Substitutions in a minibinder against a Bacteroidota zinc/iron-chelating domain protein

The target is a zinc/iron-chelating domain-containing protein from Bacteroidota, possibly a single domain of it.

Target sequence: MQQLNVQYYRNRAYQKKKSLAAFLKKLTRKPPKDLLKQVKAADKEVWQEISCIACANCCKTMTPTWNKNEIKKVAAFVKMDYQAYYDKYITVDEDNGDLVNKSTPCQHLDLKTNLCKVYEVRPKDCKHFPHFIRKDFTDQTQVYTENLHRCPATLLLIEKLKKSVESGS

Starting binder, 77 residues: SALEEMYRQMFLAEVKKKGVKTPPDLDEVYRPFVMEADARMDREGVSEAESRAVIAMLFQLYMMLRSMGYQEMKANQ

Co-folded model of the target and the binder:
């Protein structure tokens, strides 16, 4: 299956990394009072322009964070005992203690269709990734900086946000 | 192929039936359509190579329609 040209967005992210990282650092120090409003507008534009169906890069190269209830729900959906599912697919992230997938690509990504086999019961981290609309947006700018080359949606959002903030609207 | 053309026409008909207005609306039509098409081709014994070709064609069509819908929305603002 031919997917979204992730390499194009990755190259574009690397070309703009210095300017976008500088923007995010400045935004953290001096956020506009209407930052959340501008973020919401940029977010809406991003999802009209691209889709994660076309990309799936986070399913291929990253992992969601799970809670126990989400693991239980997905295990039941795929007709597995909770502990059996946990032992097969889940591990504890050594850096922060989060429950994450043991490996990538995600065990539920259908590589033929590029779709999630458990879409209806996917964890919240997958439903709202990359989680732009939040009051603590500026606390996440290091994460957004690190994701610029990994997530086309993050790149596009930060580009649109920079344009919006710098034009003073 | 005849199978590709059949699924192309079925997808276009479903898009028209659902009244897709925005690019995200198309996502909600495409996802269940492709999952069912893949499952149906498996049940009907379609070869892996041919089913992959159908799915690849449907993906390209989806990308084209989504891009067109986005541009139309921009042009109408």
């Amino acid at each position: 299956m031919q997917q979204l040209n992730v390499q194009y967005y990755r190259n574009r992210a690397y070309q703009k990394k210095k300017s976008l990282a500088a923007f995010l650092k400045k935004l953290t120090r001096k956020p506009p009072k209407d930052l959340l409003k501008q973020v919401k507008a940029a977010d809406k534009e991003v999802w009209q322009e691209i889709s994660c169906i076309a990309c799936a890069n986070c399913c291929k190269t990253m992992t969601p964070t799970w809670n126990k209830n989400e693991i239980k729900k997905v295990a039941a959906f795929v007709k597995m005992d909770y502990q059996a599912y946990y032992d097969k697919y889940i591990t504890v992230d050594e850096d922060n203690g989060d429950l994450v997938n043991k490996s990538t690509p995600c065990q539920h990504l259908d590589l033929k269709t590029n779709l999630c086999k458990v879409y209806e019961v996917r964890p919240k981290d997958c439903k709202h990734f990359p989680h732009f609309i939040r009051k603590d947006f500026t606390d996440q700018t290091q994460v957004y900086t690190e994701n610029l080359h990994r997530c086309p949606a993050t790149l596009l959002l930060i580009e649109k946000l920079k344009k919006s903030v710098e034009s003073g609207s | 192929s005849a199978l590709e053309e059949m699924y192309r026409q079925m997808f276009l008909a479903e898009v028209k039936k659902k009244g897709v207005k925005t690019p995200p609306d198309l996502d909600e039509v495409y996802r269940p359509f492709v999952m069912e098409a893949d499952a149906r081709m498996d049940r009907e014994g379609v070869s892996e190579a041919e089913s992959r070709a159908v799915i690849a064609m449907l993906f390209q069509l989806y990308m084209m329609l989504r891009s067109m819908g986005y541009q139309e929305m921009k042009a109408n603002q």

The target site includes a stretch from W47 to A54, loop residues from D110 to Y119, and the N-terminus. The binder meets it with helices 2 and 3. All structures and binding outcomes here are computational estimates, and none has been measured. Each round modifies the working design, the best so far.

Round 1 makes R31S, M35K and I55L. Their predicted affinity trails that of the working design by a wide margin. Beforehand, binder R31 lies against target I53, L115 and Y119 and hydrogen bonds to Y119, binder M35 touches target L115, and binder I55 touches target K112 and T113. The variant has no reliable placement. A shorter side chain at 31 and a charge beside a leucine could both hurt, but the effects cannot be separated.

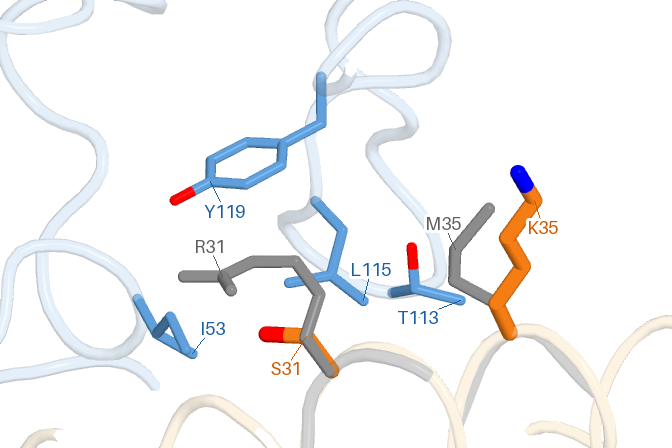
R31S and M35K overlaid on the earlier pose near target I53, T113, L115 and Y119, with old side chains gray, new ones orange and target residues blue. In every panel, a dashed line is a polar contact in that particular model; the text counts only contacts that most of the models share.

Round 2 makes E48R and Y70L. With these in place, the binder is predicted to underperform the working design badly. Binder E48 forms a salt bridge with target K112, which arginine would be expected to repel. Binder Y70 rests on target Q48 and E49 and hydrogen bonds to E49, something a leucine side chain cannot do. No dependable complex emerges, and either change could be responsible.

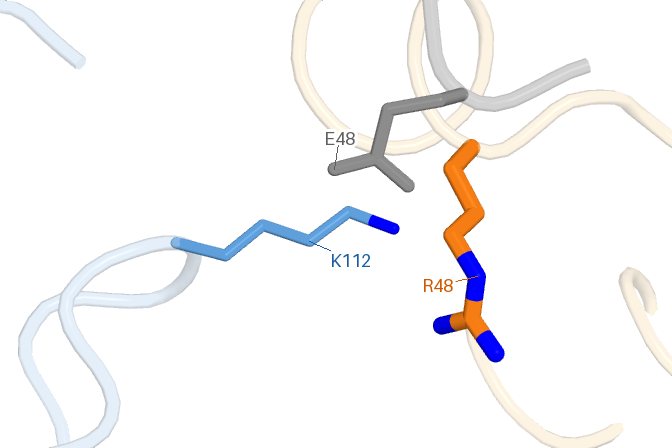
E48R overlaid on the earlier pose beside target K112.

Round 3 makes Y30H, R52K and Q60D. Carrying these, the binder forms a weaker predicted interaction than the working design. Binder H30 keeps the contact with target I53, binder K52 keeps the one with target K112, and binder F59 now reaches I53 too. Binder D60 only grazes target Q2, where glutamine made a hydrogen bond. That is the visible loss, though the smaller, more polar ring at 30 may also matter.

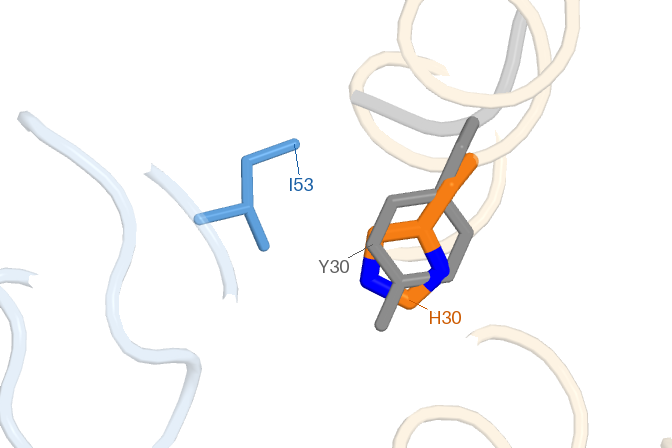
Y30H beside target I53.

Round 4 makes R31K. With it in place, predicted binding falls steeply. The charge is preserved, yet the model cannot settle on a binding mode. Positive charge alone therefore seems insufficient, and arginine's reach and flat guanidinium group may suit the surface of target I53, L115 and Y119.

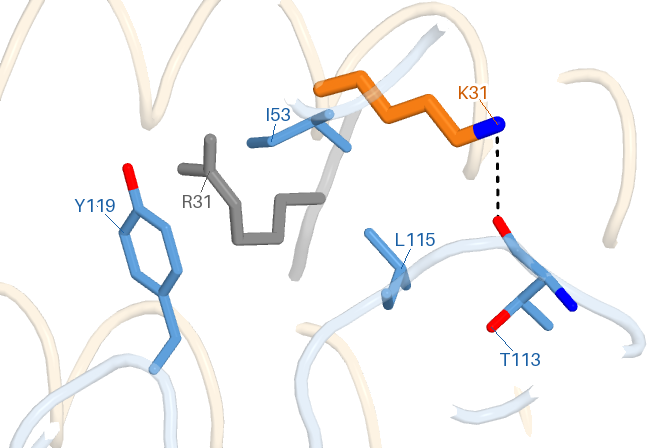
R31K among target I53, T113, L115 and Y119.

Round 5 makes Y30I and S51Y. When these go into the binder, predicted affinity drops sharply. Binder Y30 lies against target I53, and binder S51 hydrogen bonds to target K112. Isoleucine removes the ring from the first contact, while tyrosine may be too bulky for the second. The variant's placement is uncertain, so both explanations are tentative.

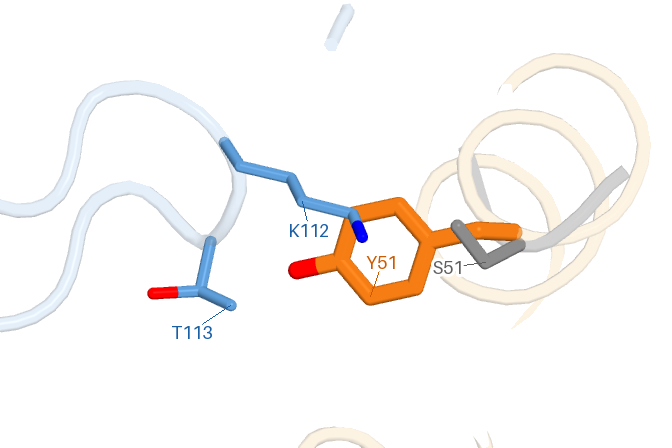
S51Y overlaid on the earlier pose near target K112 and T113.

Round 6 makes Q60L. The predicted verdict for binding is severe impairment. Leucine cannot replace the hydrogen bond from binder Q60 to target Q2, and no trustworthy complex results. Together with the aspartate of round 3, this suggests that a neutral polar side chain suits the position, without showing that the bond itself is the reason.

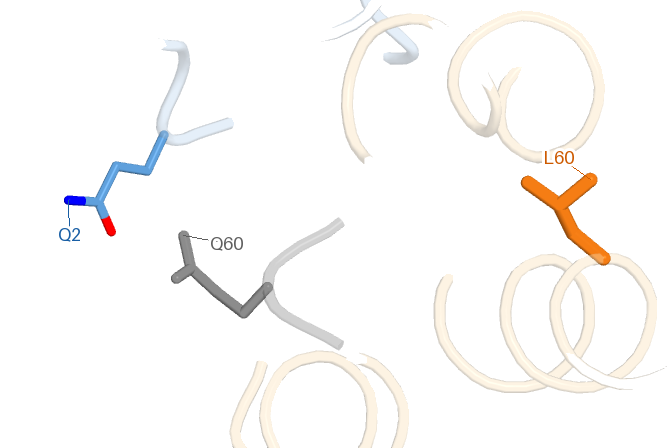
Q60L overlaid on the earlier pose beside target Q2.

Round 7 makes R52F and F59E. The modelled affinity they confer trails that of the working design. Binder F52 still lies against target K112. Binder F59 covered target M1, Q2, Q3 and A54, whereas glutamate only brushes target Q2 and N114. The hydrogen bonds from binder R31 to target Y119 and binder Q60 to target Q2 also disappear. Trading a nonpolar ring for a charge is the likelier cause, though it is not tested alone.

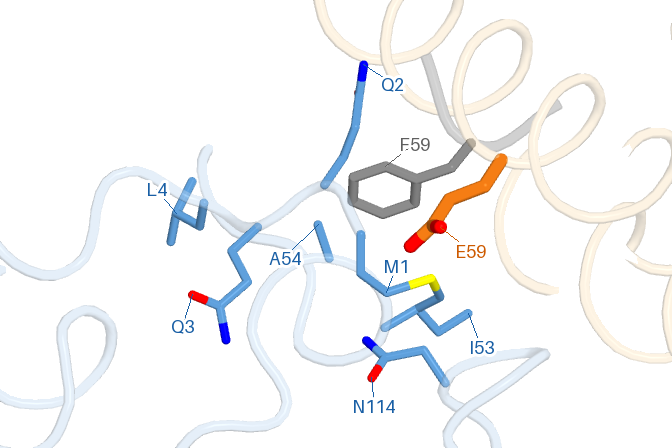
F59E with target M1 to L4, I53, A54 and N114.

Round 8 makes R31E. With this substitution, the binder is expected to fall far short of the working design. Glutamate shortens the side chain facing target I53, L115 and Y119 and reverses its charge, and the binder has no convincing placement. Since lysine also fares poorly, arginine's shape probably matters beyond its charge.

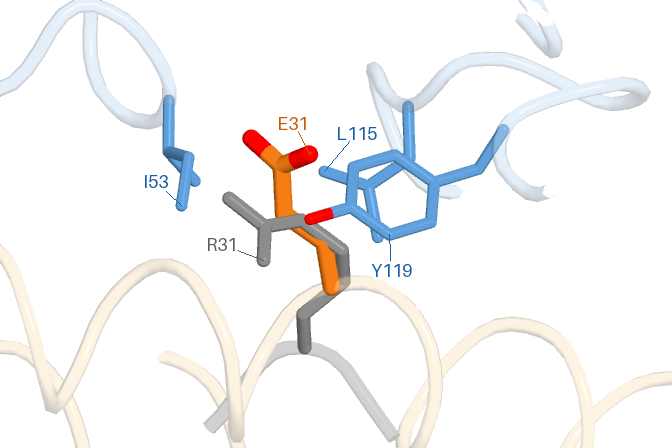
R31E near target I53, L115 and Y119.

Round 9 makes Y30K. Carrying it, the binder forms a much weaker predicted interaction than the working design. A flexible, charged side chain replaces the ring against nonpolar target I53, and the binding mode becomes uncertain. A preference for a broad aromatic surface would fit this result and the earlier variants containing histidine and isoleucine.

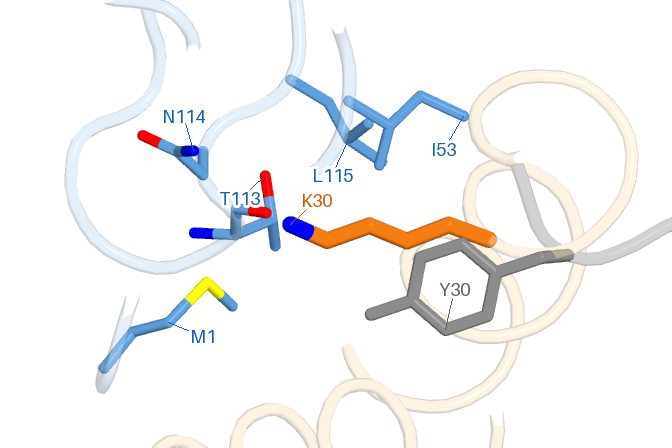
Y30K overlaid on the earlier pose near target M1, I53 and T113 to L115.

Round 10 makes E28R. With it in place, predicted binding rises, and the variant becomes the working design. Binder E28 only skimmed target Y119, and R28 makes no lasting target contact. Binder F59 and Q60 both let go of target Q2, and binder R31 loses its hydrogen bond to target Y119. The contacts do not explain the gain, but they suggest that the hydrogen bonds at 31 and 60 are dispensable.

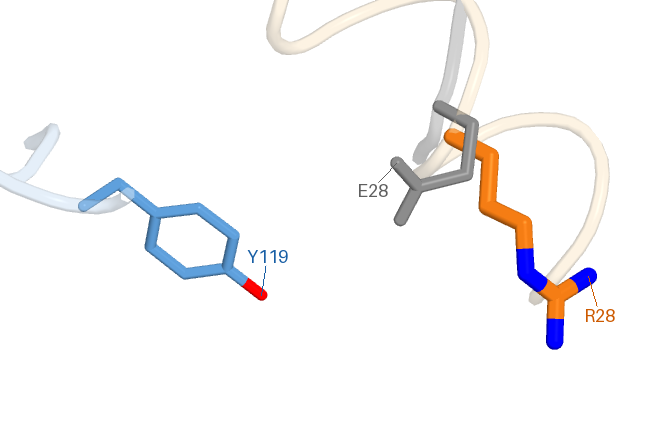
E28R near target Y119.

Round 11 makes M35W and D38N. When these go into the binder, predicted affinity rises, and both are carried forward. Binder M35 touched only target L115, while the larger tryptophan spans target D110, L115 and K117. Binder D38 formed a salt bridge with target K112 but sat near the like charge of target D110. Neutral N38 hydrogen bonds to K112 and still lies against K112 and T113, although binder V34 loses touch with target T113. Wider coverage and relief of repulsion are both plausible contributions.

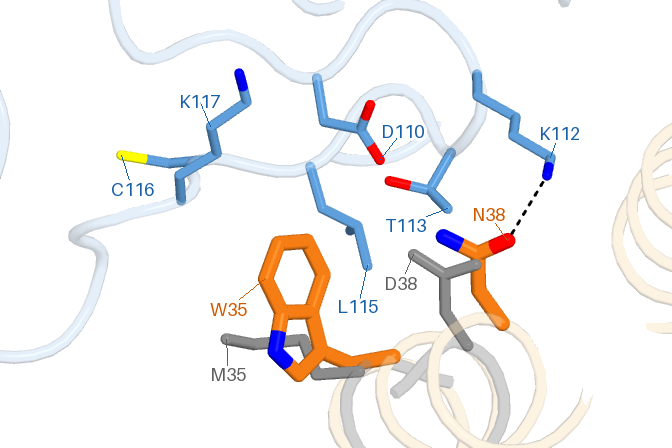
D38N and M35W with target D110, K112, T113 and L115 to K117.

Round 12 makes P24A, R66A and Y70M. The computed verdict for binding is heavy impairment. Binder P24 touches target Q48. Binder R66 rests on target S51 and hydrogen bonds to the backbone of target W47, Q48 and I50, and binder Y70 bonds to target E49. Alanine and methionine cannot reproduce that polar network, which may be why no reliable complex is found. The share of each substitution is unknown.

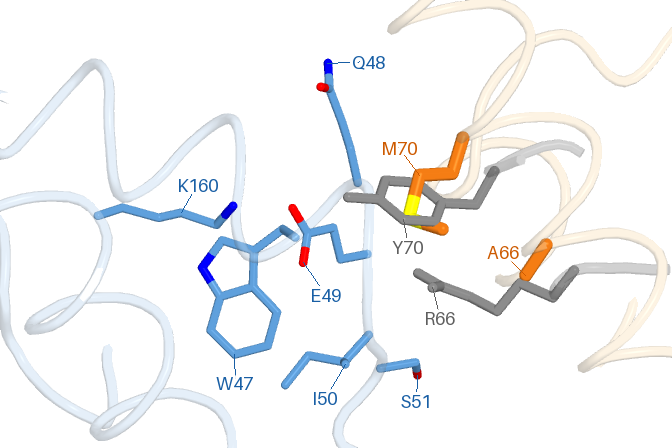
R66A and Y70M near target W47 to S51 and K160.

Round 13 makes M73A. Its predicted affinity roughly equals that of the working design, which stays unchanged. Methionine lies against target Q48, and alanine scarcely reaches it. This contact seems to add little, perhaps because binder P23, P24 and Y70 also cover Q48.

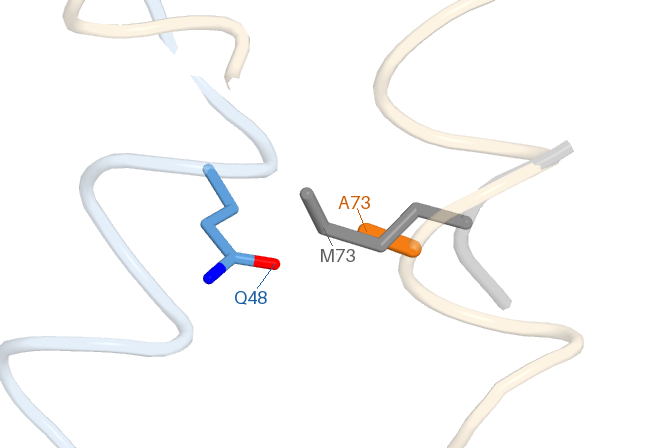
M73A beside target Q48.

Round 14 makes D27E, E48P and S51D. With these in place, the binder is predicted to underperform the working design by far. Glutamate lengthens binder residue 27, which touches target I53. Proline removes the salt bridge from binder E48 to target K112 and may distort helix 3, while aspartate replaces the binder serine that bonds to the same lysine. Without a dependable placement, the cause remains open.

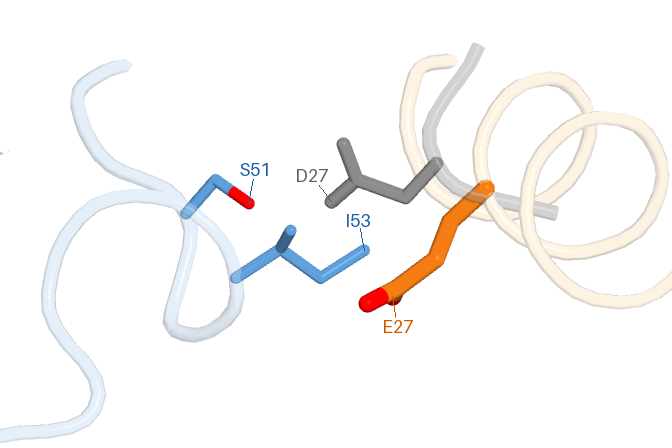
D27E near target S51 and I53.

Round 15 makes G69L. Carrying it, the binder forms a predicted interaction that about matches that of the working design, and the substitution is not kept. Neither glycine nor leucine at this helix 3 position contacts the target consistently, so the added bulk apparently has nothing to engage.

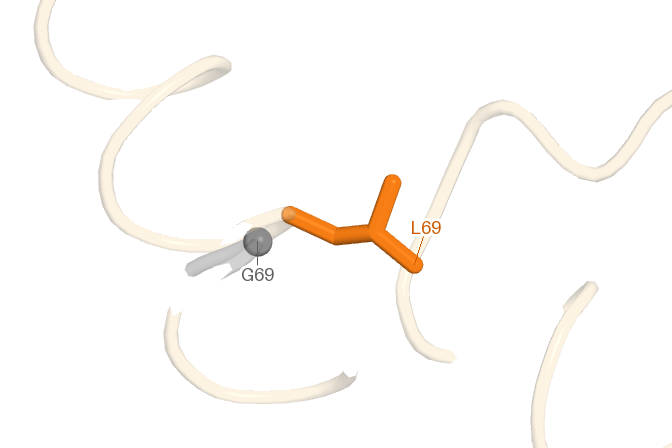
G69L, with no target residue close enough to draw.

Round 16 makes K17R, V34A and F59M. With these in place, predicted binding rises, and all are kept. Binder position 17, in helix 1, has no persistent target contact before or after. Binder A34 only grazes target L115, which valine lay against. Binder M59 retains target M1 and A54 but gives up Q3, and binder Y62 gains packing against target S51. Flexible, nonpolar methionine may let helix 3 settle better, but no substitution can be credited individually.

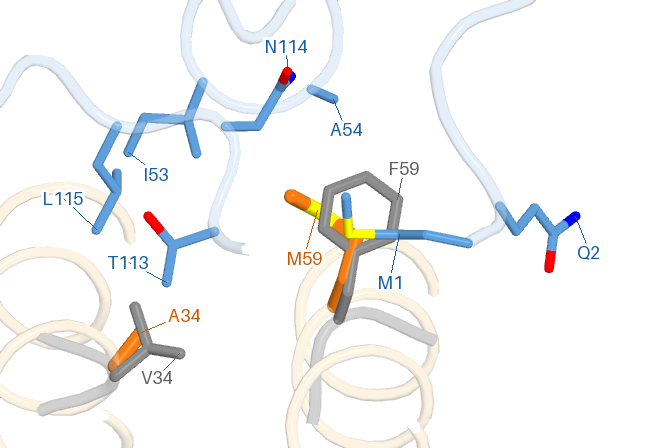
F59M and V34A with target M1, Q2, I53, A54 and T113 to L115.

The best design overall is that of round 16, carrying K17R, E28R, V34A, M35W, D38N and F59M. It is predicted to bind far better than the starting design, with a confidently modelled interface.

Final sequence: SALEEMYRQMFLAEVKRKGVKTPPDLDRVYRPFAWEANARMDREGVSEAESRAVIAMLMQLYMMLRSMGYQEMKANQ

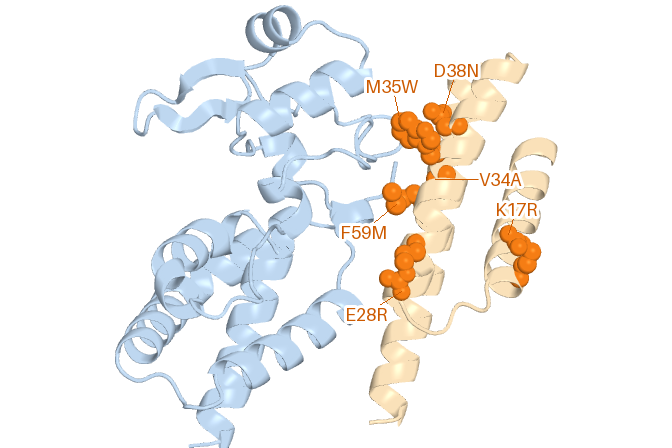
The final complex, with the target pale blue, the binder pale orange and side chains that differ from the start as orange spheres.

The predictions favor a binder that covers target I53 with tyrosine at 30 and arginine at 31, the latter also reaching target Y119, and that keeps glutamine at 60. Single substitutions support these choices, along with arginine at 28, although contacts account for neither 28 nor 60 fully.

The remaining preferences rest on combined substitutions. Target L115 and K117 appear to suit a large aromatic at binder 35, and target M1 and A54 a nonpolar side chain at binder 59. Around target K112, the predictions favor binder E48, S51 and a neutral N38, which avoids placing an acid beside target D110. Along target W47 to S51, they favor keeping the hydrogen-bonding side chains of binder Y62, R66 and Y70. Binder positions 69 and 73 look tolerant. The changes to avoid are lysine at 30, replacement of R31 and leucine at 60, and, less certainly, a charge at 59 or disruption of the polar contacts at 48, 51, 66 and 70.